Nanobody substitutions against a Flavobacteriaceae DUF393 domain-containing protein

The target is a DUF393 domain-containing protein from a Flavobacteriaceae bacterium, possibly just one domain of it: MNKVYYDDKCVVCHSGITYLKKKHPKSNIEFFEISRLDDPIPYSKAIIGEFETNKFKGFDTIIILLRKLGYKKLSVIIGIPVLKQFFSILYYIFAQLIRPLLPKREV

The starting binder is a nanobody (VHH): DVQLQASGGGSVQAGGSLRLSCVASQNISSFEYIGWYRQVPGSQRERVALIYDGSNLYAGSVEGRFTISRDNAKNSIYLQMNNLKPEDSAVYYCRAYKDGYYWGQGTQVTVSS

Numbering is sequential along each chain, with no antibody scheme. The site runs from target S35, in a helix, through the loop residues L37, D38, D39, P40 and I41, with target lysines K9, K45 and K104 also involved. The binder's CDR1 and CDR3 meet target D39 and I41, its CDR2 covers target P40, S35 and K9, and its framework residues Y37 and R47 hydrogen bond to the target backbone.

All structures and binding effects here, however plausible, are computed rather than measured. Each candidate is made from the best design so far, the parent, and compared with it.

Y97P+Y101F, in CDR3, ranks far worse than the starting design. In the parent both tyrosines lie against target I41, and Y101 also hydrogen bonds to target D39. The candidate has no reliable binding mode. Proline may distort the loop and phenylalanine lacks the hydroxyl, but the two effects cannot be separated.

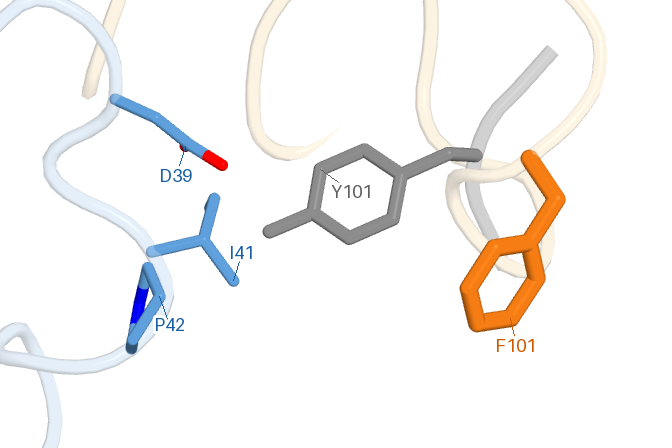
Y101F is overlaid on the parent's pose near target D39, I41 and P42, with the old side chain gray, the new one orange and target residues blue. Throughout, dashed lines are the polar contacts of just the one model drawn; the text goes by what most predictions agree on, which may be fewer bonds.

With Y52T+D53Y in CDR2, predicted affinity decreases sharply. The parent's Y52 rests on target P40, while D53 makes a backbone hydrogen bond to target K9 and a salt bridge to target K104. No convincing complex emerges, perhaps because a ring and a favorable charge leave their positions together.

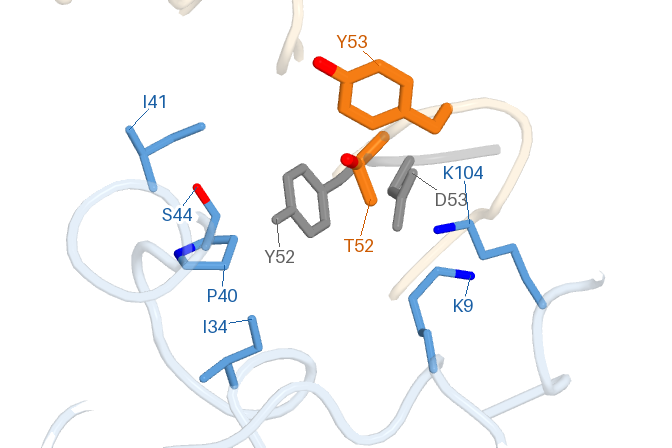
Y52T+D53Y is overlaid on the parent's pose, with target K9, P40, I41 and K104.

S29Y+L50I is predicted to improve binding and becomes the parent. Position 29, in CDR1, has no lasting target contact before or after. In CDR2, I50 sits on target P40 as leucine did, and binder Y33 now touches that proline too. The beta-branched side chain may fit a little differently, but the contacts do not show which substitution matters.

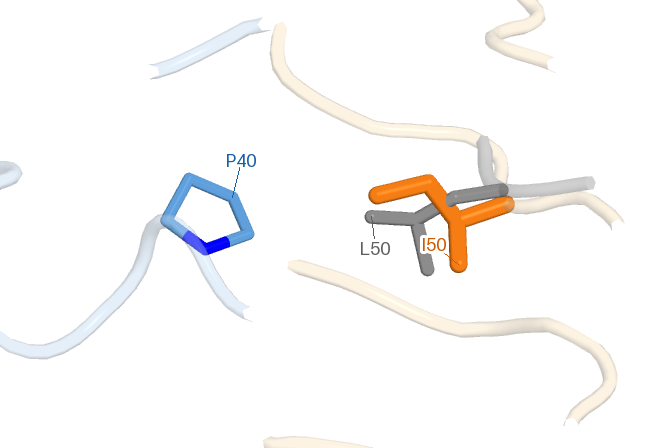
L50I is shown beside target P40.

E32L+Y97H underperforms badly in silico. The parent's E32, in CDR1, forms a salt bridge with target K45, and both it and Y97 contact target I41. Leucine cannot pair with a lysine, and histidine offers a smaller, more polar ring. Either could hurt, though the candidate's placement is too uncertain to tell.

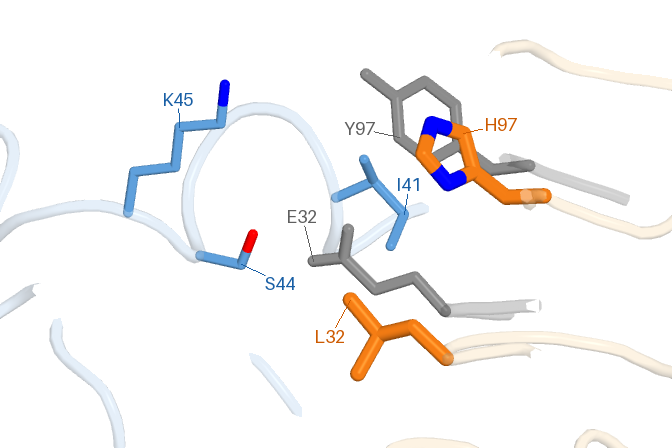
E32L+Y97H appears with target I41, S44 and K45.

For Y33M+D53E, predicted affinity is much higher, and both substitutions are carried forward. In CDR1, M33 keeps the tyrosine's contact with target I41 but releases target P40. In CDR2, E53 retains the backbone hydrogen bond to target K9, the salt bridge to target K104 and the close approach to the like-charged target D7. Binder Y52 gains packing against target K9. Flexible methionine or the longer acid may let the neighbors settle better, but neither is tested alone.

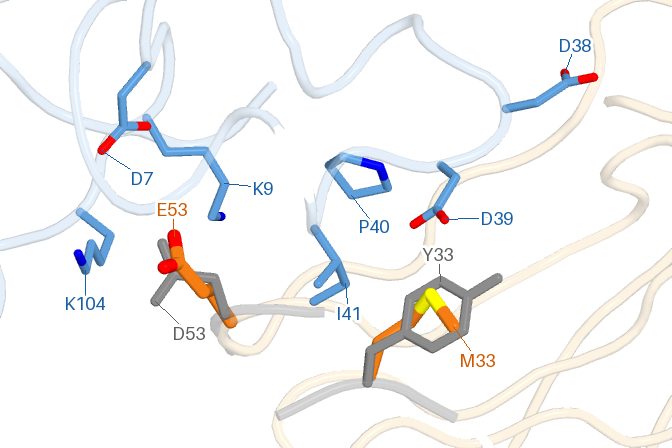
Y33M+D53E is shown among target D7, K9, P40, I41 and K104.

E32Q increases predicted affinity, giving a new parent. Glutamine stays against target I41 and trades the salt bridge with target K45 for a hydrogen bond to target S44. Meanwhile binder E53 loses both its unfavorable proximity to target D7 and its salt bridge to target K104. A neutral amide seems to suit this spot, possibly because it costs less to strip of water than a carboxylate.

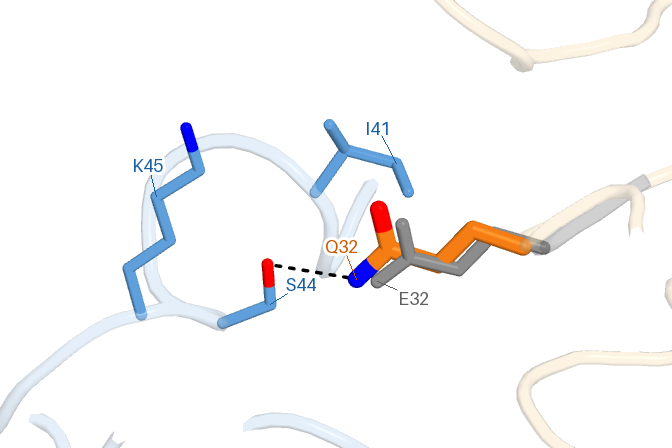
E32Q is drawn with target I41, S44 and K45.

I50W, in CDR2, ranks far worse. Isoleucine lies on target P40, whereas tryptophan only grazes target S35. Binder Y37 loses its hydrogen bond to the target D38 backbone, binder R47 switches from the backbone of target S35 to that of D38, and binder M33 shifts from target I41 to P40. The indole is probably too bulky, displacing the surrounding interface.

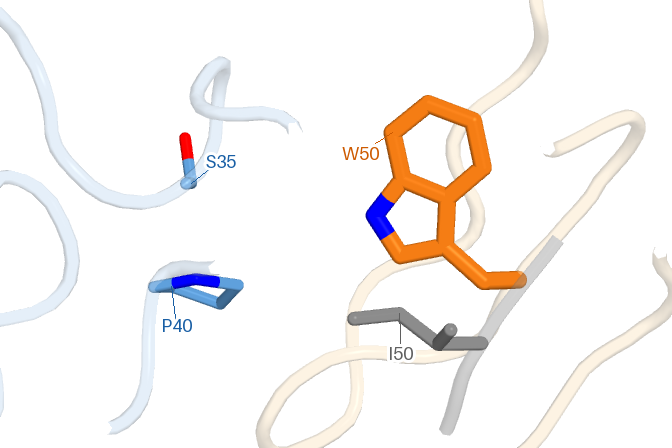
I50W appears alongside target S35 and P40.

Y101L, in CDR3, is predicted to impair binding severely. The tyrosine hydrogen bonds to target D39 and presses against both it and target I41, while leucine makes no persistent contact. Binder E53 also returns toward target D7 and K104. This single substitution suggests that hydrophobicity is not enough here without the ring's reach or its hydroxyl.

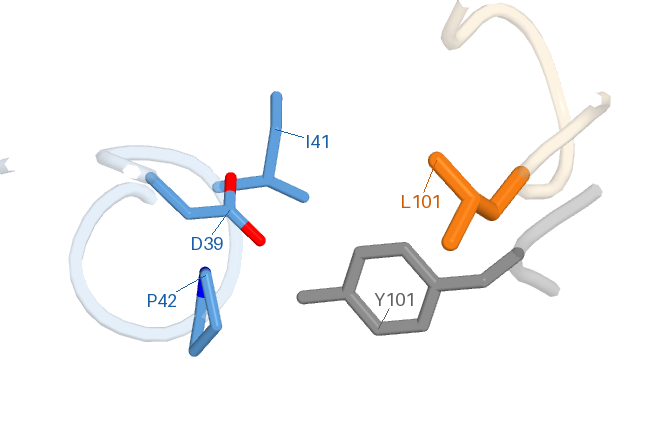
Y101L is shown with target D39, I41 and P42.

With Y52I+Y101F, predicted affinity is far lower. In this parent, Y52 spans target K9, P40, I41 and S44, a broad surface for isoleucine to cover, and phenylalanine cannot reproduce the hydrogen bond from Y101 to target D39. No trustworthy pose is available to apportion the loss.

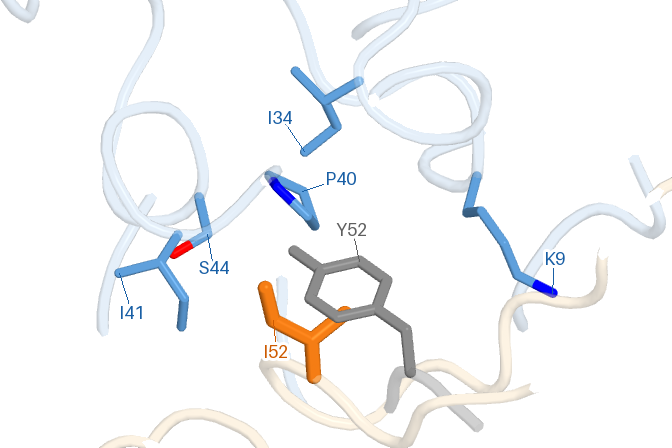
Y52I is drawn among target K9, P40, I41 and S44.

I50H+G54H, both in CDR2, underperforms the parent in silico. H50 still contacts target P40 and adds a hydrogen bond to the target S35 backbone, while H54 just brushes target K9 where glycine had no stable contact. Binder R47 loses its own bond to target S35, engaging target R36 and D38 instead, and binder Y52 and S55 lose some packing. The new hydrogen bond may therefore merely replace an existing one.

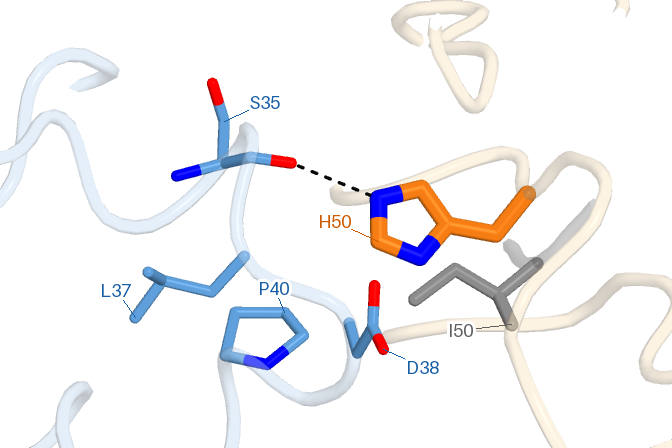
I50H appears with target S35, L37, D38 and P40.

I50L+S55F brings a large decrease in predicted affinity. The restored leucine still sits on target P40. Also in CDR2, F55 lies against target K9 and K104 but lacks serine's hydrogen bond to K9, and binder E53 exchanges its backbone bond to that lysine for a salt bridge. Losing these hydrogen bonds is a plausible cause, although the reversion at 50 may contribute.

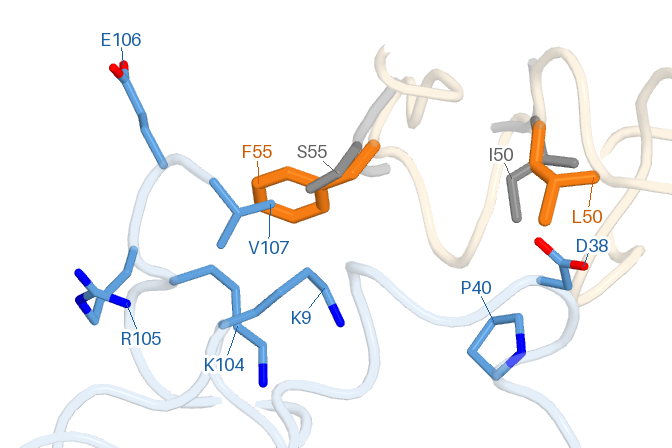
I50L+S55F is shown with target K9, D38, P40 and K104.

M33H+L57Q ranks far below the parent. M33 in CDR1 normally contacts target I41, and L57 in CDR2 rests on target S35. Making both positions more polar probably weakens that packing, but the candidate cannot be placed reliably enough to read new contacts.

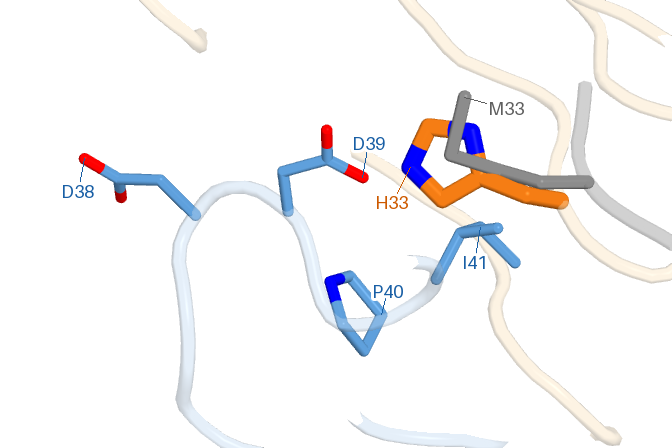
M33H is drawn near target D38, D39, P40 and I41.

L57K+Y97R is predicted to impair binding greatly. It puts positive charges where the parent has a leucine on target S35 and a ring on target I41. Again no dependable complex results. Charged groups are costly to bury, and the target's lysines may add repulsion.

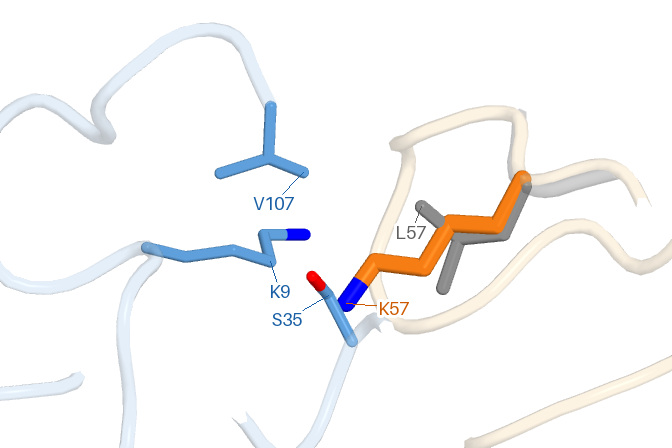
L57K is overlaid on the parent's pose, with target K9, S35 and V107.

For Y52Q+E53Y, predicted affinity is much lower. The CDR2 ring covering target K9, P40, I41 and S44 gives way to an amide, and the binding mode becomes uncertain. The parent's E53 bonds to target K9 through its backbone, which tyrosine could do in principle, so losing Y52 is the easier explanation, though an unproven one.

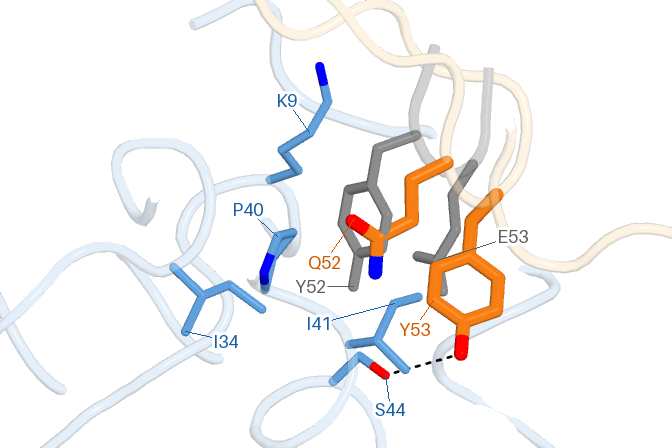
Y52Q+E53Y appears among target K9, P40, I41 and S44.

Q32H+Y52I underperforms by a wide margin in silico. H32 preserves glutamine's contacts with target I41 and S44 and also touches target K45. I52, however, keeps only target P40 from the tyrosine's footprint, and binder E53 and S55 both lose their hydrogen bonds to target K9. This hints that Y52 helps position the rest of CDR2, although an effect of the histidine cannot be excluded.

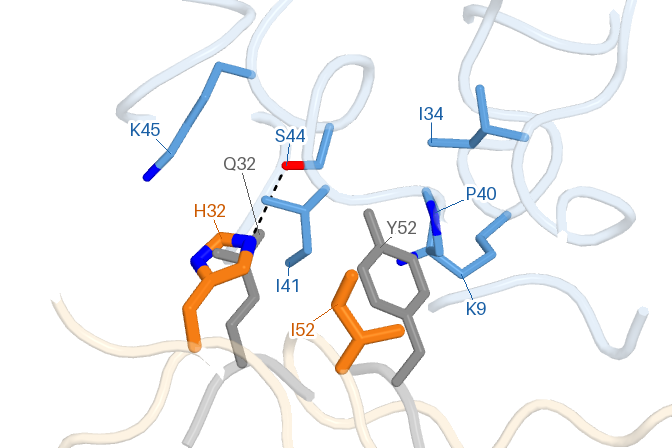
Q32H+Y52I is shown with target K9, P40, I41, S44 and K45.

Y101G decreases predicted affinity steeply. Without a side chain, this CDR3 position loses its hold on target D39 and I41, and binder Y52 also slips off target I41. Glycine may loosen the loop, but the similar result with leucine points to the missing tyrosine contacts.

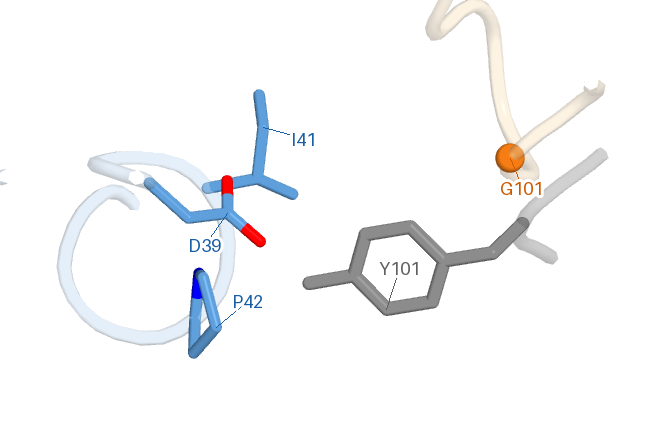
Y101G is drawn beside target D39, I41 and P42.

S55G, in CDR2, ranks much worse. Serine both hydrogen bonds to target K9 and lies against it, whereas glycine hardly reaches it. Binder Y52 also leaves that lysine, and binder Q32 loses target I41 and S44, while binder E53 picks up a salt bridge to target K45. The small hydroxyl appears to help align contacts well beyond its own.

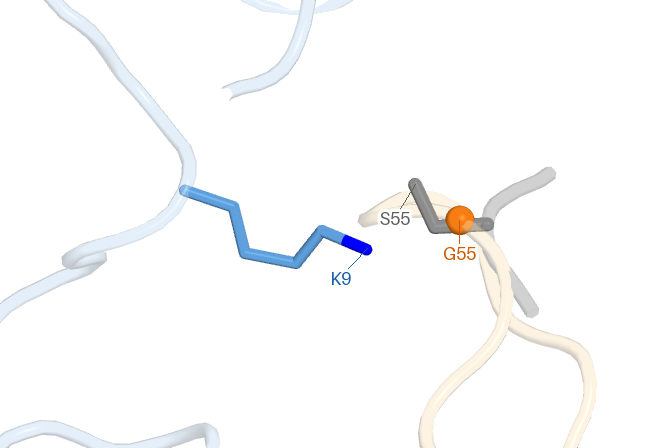
S55G is shown at target K9, with the parent overlaid on the candidate's pose.

The best design overall carries S29Y+E32Q+Y33M+L50I+D53E, ranks far better than the start and has a confidently predicted interface: DVQLQASGGGSVQAGGSLRLSCVASQNIYSFQMIGWYRQVPGSQRERVAIIYEGSNLYAGSVEGRFTISRDNAKNSIYLQMNNLKPEDSAVYYCRAYKDGYYWGQGTQVTVSS

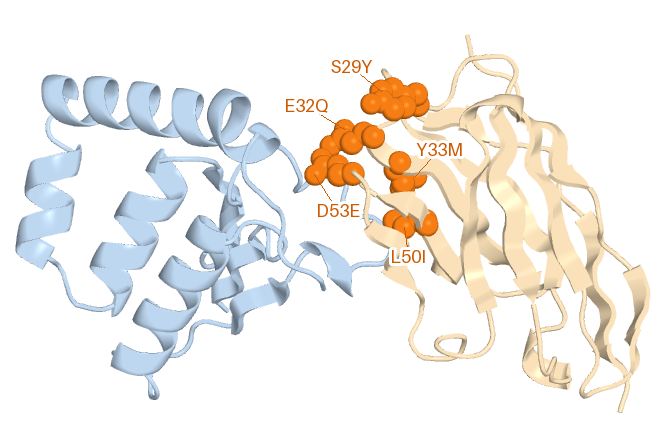
The final complex has the target in pale blue and the binder in pale orange, with side chains that differ from the start as orange spheres.

Taken together, the predictions favor a binder that covers target P40 and I41 with nonpolar and aromatic side chains and surrounds them with well-placed hydrogen bonds. On the binder, that means tyrosine at 101 to reach target D39 and I41, a compact hydrophobe such as isoleucine at 50, serine at 55 for target K9, and neutral glutamine at 32 for target S44. Paired substitutions give less direct support for tyrosines at 52 and 97, methionine at 33, glutamate at 53 and leucine at 57. Binder Y37 and R47 hold the target backbone and R95 pairs with target D39, though these positions are never varied.

The predictions disfavor tryptophan at 50, removing the ring at 101 and losing the hydroxyl at 55. With less certainty, they also argue against replacing Y52 or Y97 and against polar or charged side chains at 33, 50 and 57. An added salt bridge is no guarantee of higher predicted affinity when it comes at the expense of this packing or the hydrogen bonds to target K9.